# Nanobody mutations at the interface with a DUF397 protein

The target was a DUF397 domain-containing protein from Streptomyces.

Target sequence: MALNARDLAPDGDYFVSSYSGNGNNCIKVARPAAERTYVAVCDSKQDNGPAFAVRPEAWKAFITFIA

Starting nanobody, numbered sequentially along the chain: DVQLVESGGGLVQAGGSLRLSCAASGFTSDLSTMYWGRQAPGKGREWVSGIFVPLGITAYASSVKGRFTISRDNAKNTLYLQMNNLKPEDTALYYCVKTVLRLDSGGVLDPYYTYWGQGTQVTVSS

Folding the sequences together gives this model.
């Protein structure tokens, strides 16, 4: 049941993550907003490609780890 | 029975390379995140690099970008960290972490449980 990037957030809400990889499979992210309680995550190299809605805590745990 | 087992650590000279492995067993879903963290003696834990498994997309801490490469075996549940141009400040216990995600009723991925490996020691001498 994969959704696409525009299903989860407007194009203008996505930005390329500062944690993105070394040229391949770069990440773009849309943060929570008034009408969106989740982080939307997709590949920055695909126009309206597959995307996932992720709970902010799950996304933070992925890119930030504090013991 | 769920298990994460790291290997590949060791003693290496500055400028050298190591490849770490994290074998994941007992997992039944691709809905997860995985990452490598490290902890040097007397210091806090540092996130190093991760992969968002459902999309195969990767991320790196600025301190390792261009030197480290995270990857996952297409056929297997094994996460790798290729570490090149190693520096003494890379000395740490390296551990892998996997967070299993589940879709909630609203179609949002929620953390279900986080699993930790025991770690593998990397020591870089000058």
């Amino acid at each position: 049941m994969a959704l696409n990037a525009r299903d989860l957030a407007p194009d203008g809400d996505y930005f390329v993550s500062s944690y993105s990889g070394n040229g391949n499979n770069c990440i773009k992210v849309a943060r929570p907003a008034a009408e969106r309680t989740y982080v939307a995550v997709c590949d920055s190299k695909q126009d309206n490609g597959p995307a996932f809605a992720v709970r902010p805590e799950a996304w933070k745990a992925f890119i930030t780890f504090i013991a | 029975d769920v298990q994460l087992v790291e290997s590949g650590g060791g003693l290496v000279q500055a400028g050298g390379s190591l490849r770490l492995s994290c074998a994941a067993s007992g997992f039944t879903s691709d809905l997860s995140t995985m990452y490598w963290g490290r902890q040097a003696p007397g210091k806090g834990r540092e996130w190093v690099s991760g992969i968002f498994v459902p999309l195969g997309i990767t991320a790196y801490a600025s301190s390792v970008k261009g030197r480290f490469t995270i990857s996952r075996d297409n056929a297997k549940n094994t996460l790798y960290l290729q570490m090149n141009n190693l520096k003494p400040e890379d000395t740490a216990l390296y551990y892998c972490v996997k967070t299993v995600l589940r879709l909630d009723s609203g179609g949002v991925l929620d953390p279900y449980y986080t699993y930790w490996g025991q770690g593998t020691q990397v020591t870089v001498s000058s």

All structures and outcomes below were computed, and none was tested in the laboratory.

## CDR2, CDR3 and the target's strands

In round 1, L55K was predicted to bind far worse than the starting design, which remained the baseline. Leu55 in CDR2 had packed against the target's Val41, Cys42, Pro50 and Phe52. The variant could not be placed reliably, but this largely nonpolar patch probably offered a charged lysine little compensation for leaving water.

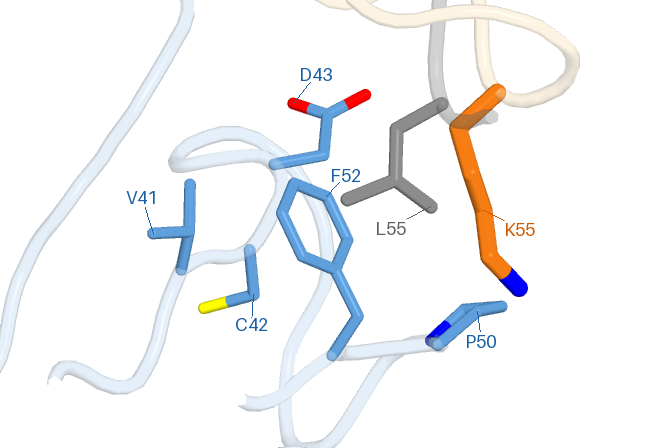
L55K near target Val41, Cys42, Pro50 and Phe52, with the old side chain in gray, the new one in orange and target residues in blue. Each close-up shows one of several predicted models, with close polar atoms joined by dashes; some don't hold up in repeat predictions, and the text doesn't count them.

Round 2 combined Y35R/F52S/P54R and was computed to be highly unfavorable. In the baseline, the binder's Tyr35 (CDR1) rested on target Phe65, and its Pro54 (CDR2) on target Phe52. The binder's own Phe52, also in CDR2, reached the target's Val41, Phe52, Val54, Trp59 and Phe62. All three replacements put polar groups against hydrophobic surface, but no dependable pose emerged and their effects could not be separated.

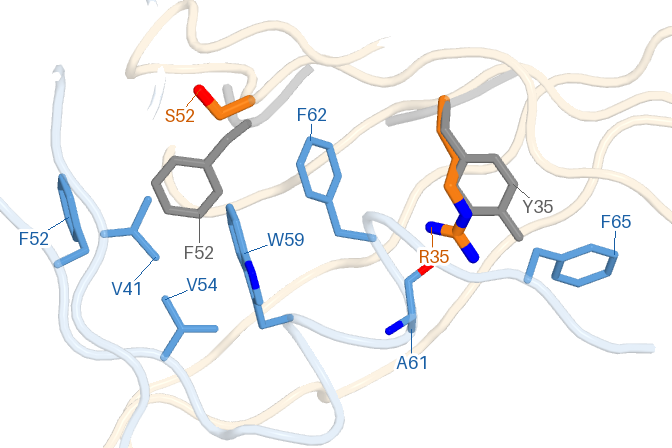
F52S and Y35R, overlaid on the baseline pose, near target Phe52, Trp59, Phe62 and Phe65.

F52L alone, in round 3, was expected to give a much weaker binder. Its position on the target was uncertain. Leucine is hydrophobic but lacks the broad, flat ring that had bridged the target's strands and helix, which suggested that shape mattered here.

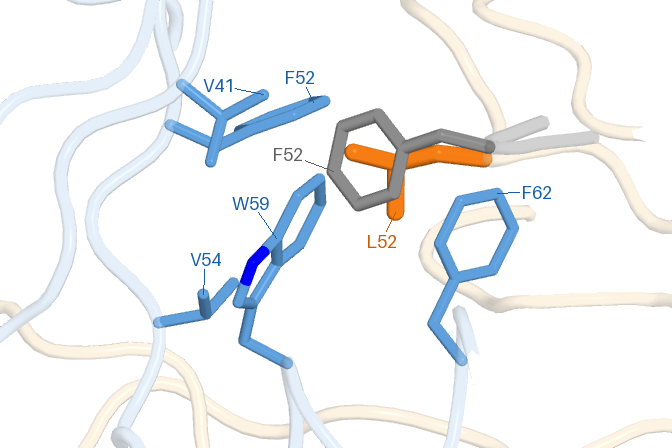
F52L near target Val41, Phe52, Val54, Trp59 and Phe62.

The round 4 variant, F52L/I57H/L109H, was also predicted to bind far worse and had no reliable pose. Ile57 in CDR2 had lain against target Asn25, Ile27 and Asp43. Leu109 in CDR3 had packed on target Phe52 and Val54 and formed backbone hydrogen bonds with Ala53 and Arg55. Since F52L had already been very costly alone, the histidines could not be judged.

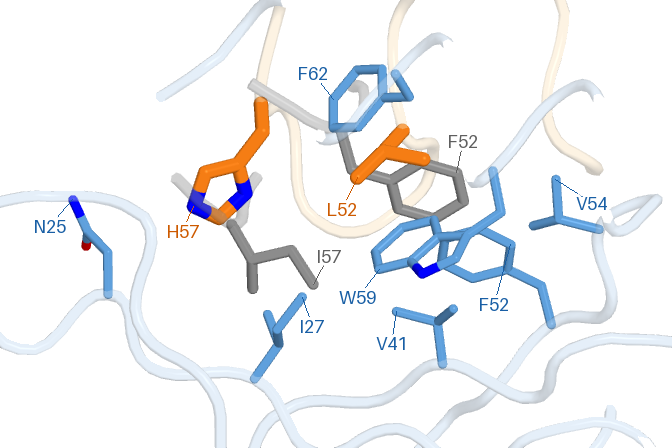
F52L and I57H near target Asn25, Ile27, Phe52 and Trp59.

Round 5 tested V108L, which was computed to be unfavorable. Val108 in CDR3 had sat against the target's Tyr38, Ala53, Val54 and Arg55, and the variant's contacts could not be established. Leucine branches farther from the backbone than valine and favors extended conformations less, so it may have been a poorer match beside a target strand.

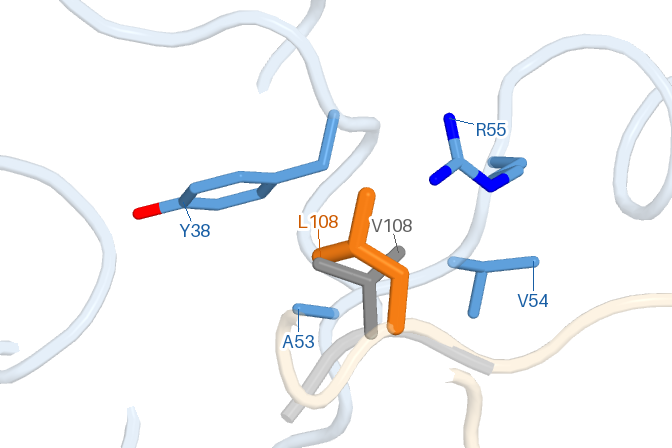
V108L near target Tyr38, Ala53, Val54 and Arg55.

With L55N in round 6, the nanobody was expected to be a far weaker binder, and it found no well-defined pose. Asparagine resembles leucine in outline but ends in a polar amide. Together with the lysine result, this implied that the patch around target Val41 preferred a nonpolar partner.

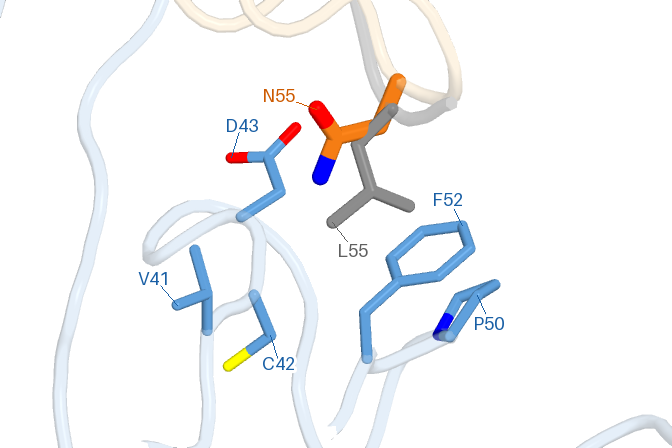
L55N near target Val41, Cys42, Pro50 and Phe52.

F52D, in round 7, was predicted to bind much worse, leaving the starting design as the baseline. No trustworthy complex was obtained. Aspartate probably both removed the ring's packing and brought an unpaired charge into the target's hydrophobic cluster.

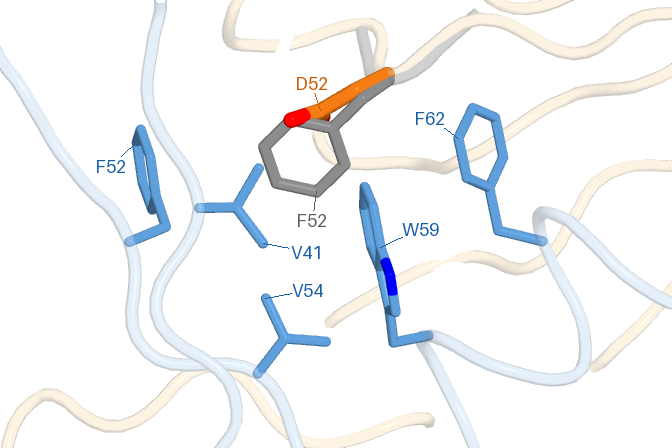
F52D, overlaid on the baseline pose, near target Val41, Phe52, Val54, Trp59 and Phe62.

## CDR1, CDR2 and the target's helical face

Round 8 introduced L31Y/T33F/V108I, which was predicted to bind better and became the baseline. In CDR1, Tyr31 packed on target Phe52, which leucine had only grazed, and Phe33 covered target Ala58, Trp59 and Phe62, where threonine had reached only Phe62. Ile108 kept valine's partners and, unlike leucine, its branching next to the backbone.

The pose shifted. The binder's Tyr35 gained target Phe62, and its Ala59 reached Phe65. The binder's Phe52 left target Val54, while framework Trp47 lost its packing on Ile63 and its hydrogen bond to the Phe62 backbone. Added aromatic packing was a plausible source of the gain, although no single mutation could be credited.

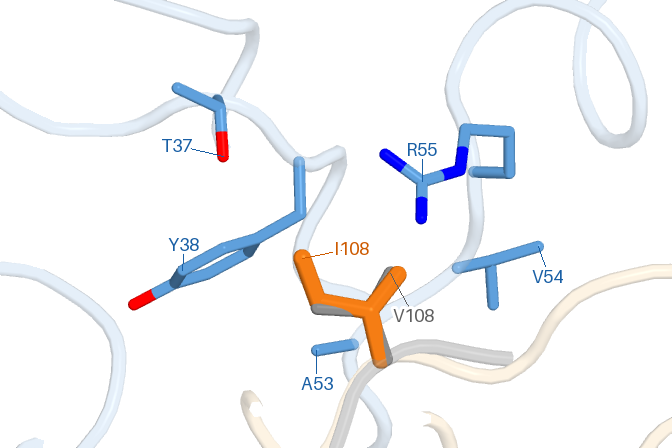
V108I near target Tyr38, Ala53, Val54 and Arg55.

On this baseline, F52L in round 9 was computed to be strongly unfavorable and yielded no dependable pose. The binder's Phe52 now packed on target Trp59 and Phe62, and the new CDR1 rings apparently could not stand in for it.

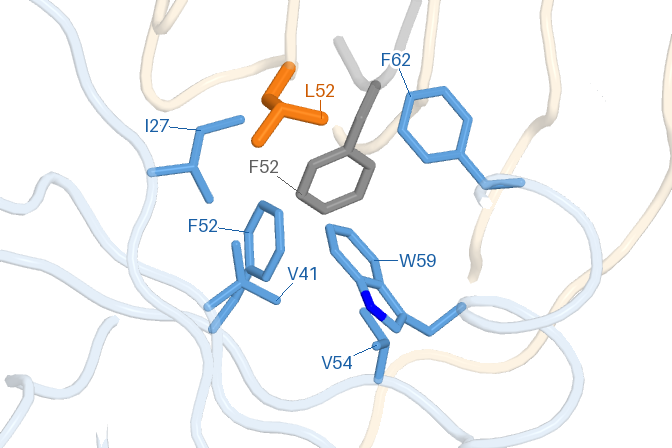
F52L near target Phe52, Val54, Trp59 and Phe62.

In round 10, F33S was expected to give a weaker binder. Serine kept target Phe62 but lost Ala58 and Trp59. The binder's Tyr35 also lost Phe62, although its Phe52 regained target Val54. This single change supported the value of a large side chain against the helix.

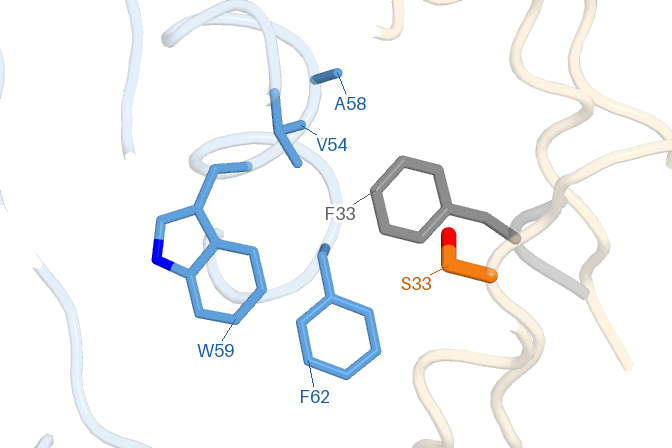
F33S near target Ala58, Trp59 and Phe62.

G50Q, in round 11, was computed to be favorable and was carried forward. Gly50 in CDR2 had scarcely reached target Phe62. Glutamine packed on Phe62 and Ile66 and hydrogen-bonded to the target's Tyr19 and Phe62 backbone, while the binder's Ala59 moved from Phe65 to Tyr19. The side chain appeared to fill an empty space in which its amide had polar partners.

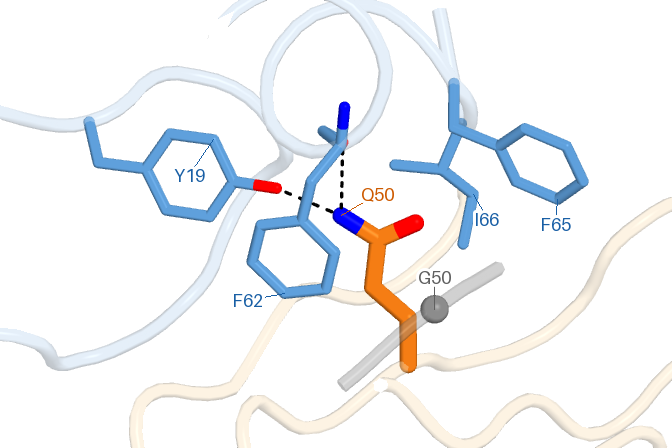
G50Q near target Tyr19, Phe62, Phe65 and Ile66.

## Positions in and around the contact surface

The Y113G variant of round 12 was predicted to bind worse. Neither residue at this CDR3 position made lasting contact with the target, so the interface did not explain the result. Glycine may have loosened the loop.

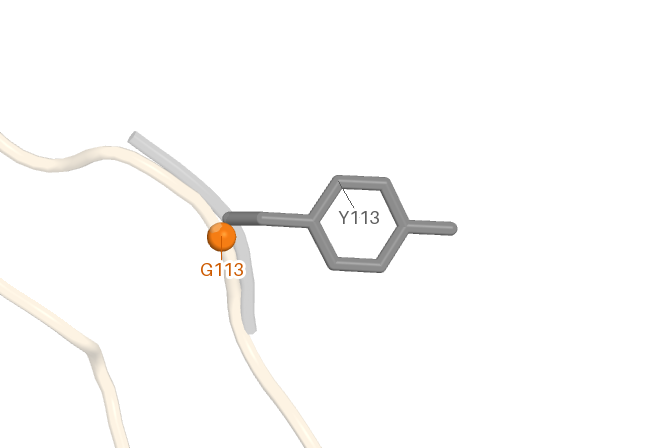
Y113G, with no target residue close enough to be drawn.

Round 13 tested L55V, which was expected to be a much weaker binder. Valine kept target Phe52 but no longer reached Val41 or Cys42, and the binder's Pro54 lost target Phe52. New contacts from the binder's Phe52 to Val54 and from its Gly56 backbone to Asn25 did not compensate. Position 55 thus seemed to need leucine's length as well as its nonpolar character.

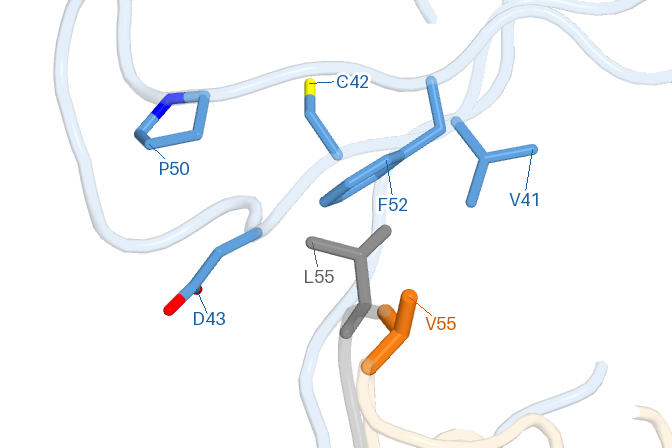
L55V near target Val41, Cys42 and Phe52.

In round 14, Y35V/Q50T/T58S was computed to be very unfavorable. Val35 held target Phe65 but lost Phe62. Thr50 retained the packing and backbone hydrogen bond at Phe62 but lost Tyr19 and Ile66. The backbone at CDR2 position 58 switched its hydrogen bond from target Asn25 to Gly21. As the pose shifted, the binder's Trp116 gained Phe65, but Leu55 left Val41 and Ile57 left Tyr19. The smaller side chains probably filled the interface less well, though their individual shares were unknown.

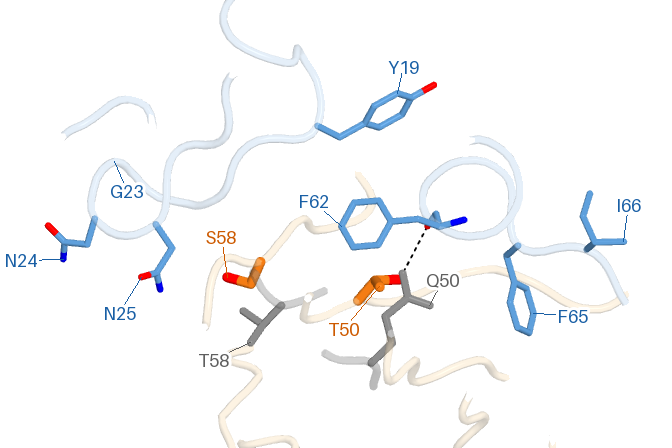
Q50T and T58S near target Tyr19, Asn25, Phe62 and Ile66.

S32A, in round 15, was predicted to bind about as well as the baseline and was not retained. Neither serine nor alanine at this CDR1 position consistently touched the target.

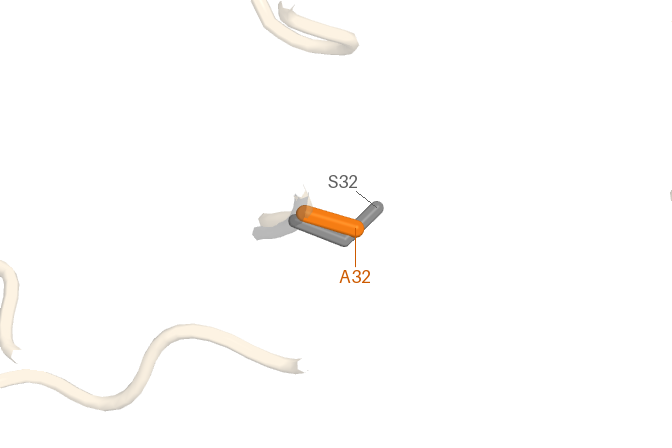
S32A, with no target residue close enough to be drawn.

When F52L was tried with Gln50 present, in round 16, it was again predicted to bind far worse. This time leucine could be placed, against target Phe52, Trp59 and Phe62. However, the binder's Pro54 lost target Phe52 and its Ile57 lost Tyr19, suggesting that the ring also helped seat the rest of CDR2.

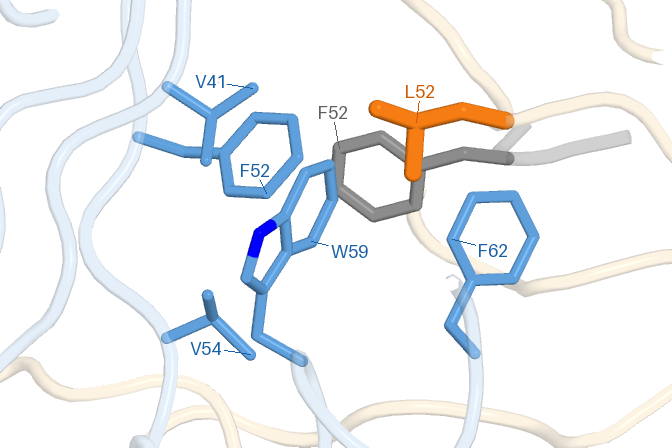
F52L near target Phe52, Trp59 and Phe62.

F52N in round 17 was expected to give a far weaker binder, with no reliable pose. A small, neutral amide was apparently no substitute for an aromatic ring against target Trp59 and Phe62.

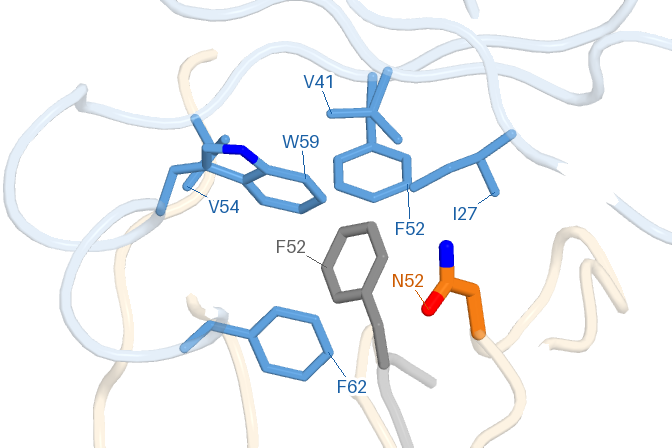
F52N near target Phe52, Trp59 and Phe62.

In round 18, T99E was computed to be favorable and entered the baseline. Neither threonine nor glutamate at this CDR3 position held a contact with the target, so the contacts left the gain unexplained.

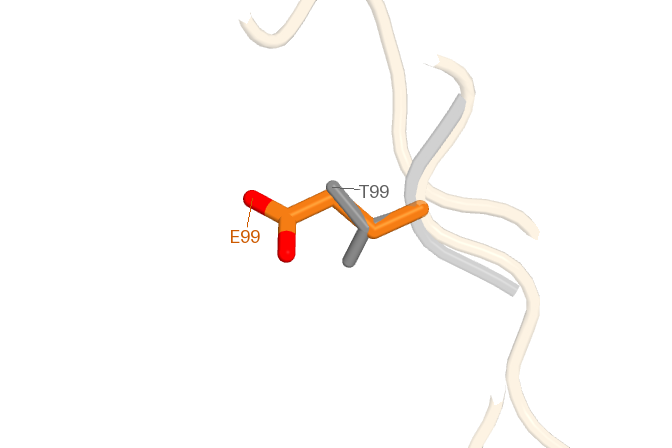
T99E, with no target residue close enough to be drawn.

Round 19 tested P54G, which was predicted to bind worse. Glycine only brushed target Phe52, on which proline had packed, and the binder's Phe33 lost Trp59. Removing proline probably cost both nonpolar surface and rigidity in CDR2.

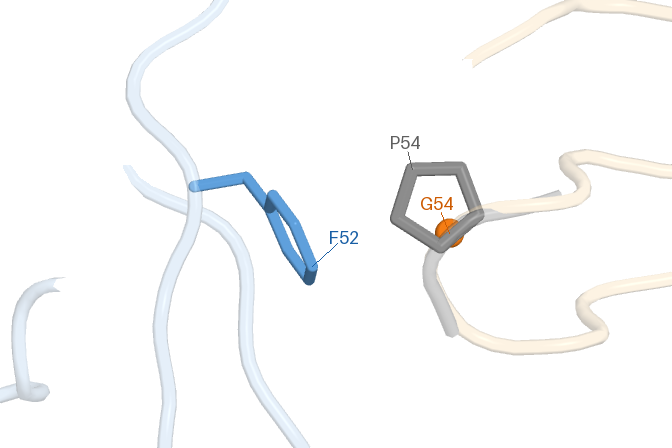
P54G near target Phe52.

## The interface as a whole

The best design was the round 18 variant, carrying L31Y/T33F/G50Q/T99E/V108I. It was predicted to bind far better than the starting nanobody, with moderate confidence in the modelled interface.

Final sequence: DVQLVESGGGLVQAGGSLRLSCAASGFTSDYSFMYWGRQAPGKGREWVSQIFVPLGITAYASSVKGRFTISRDNAKNTLYLQMNNLKPEDTALYYCVKEVLRLDSGGILDPYYTYWGQGTQVTVSS

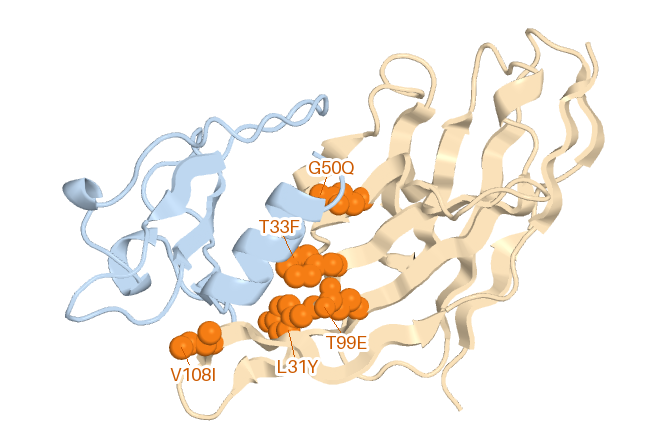
The final complex, with the target in pale blue, the binder in pale orange and the side chains that differ from the start as orange spheres.

The predictions favored a binder that covered the target's hydrophobic surface with large, closely fitting side chains. The binder's Phe33 and Phe52 lay on target Trp59 and Phe62, flanked by Tyr35 on Phe62 and Phe65. Its Tyr31, Pro54 and Leu55 gathered around target Phe52, with Leu55 extending to Val41 and Cys42. The evidence was firmest for phenylalanine at binder position 52 and leucine at 55, where every replacement tried was computed to be highly unfavorable.

Polar groups suited sites that offered partners, as with the binder's Gln50 beside target Tyr19 and the Phe62 backbone. In CDR3, valine or isoleucine fitted position 108, Leu109 paired with the target's backbone, and Asp104 and Asp110 formed salt bridges with target Arg55, although those two were never varied. Glu99 and Tyr113 were preferred despite making no steady contact. The predictions argued against charged, polar or smaller residues at binder positions 52 and 55, serine at 33, leucine at 108, and glycine at 54 or 113.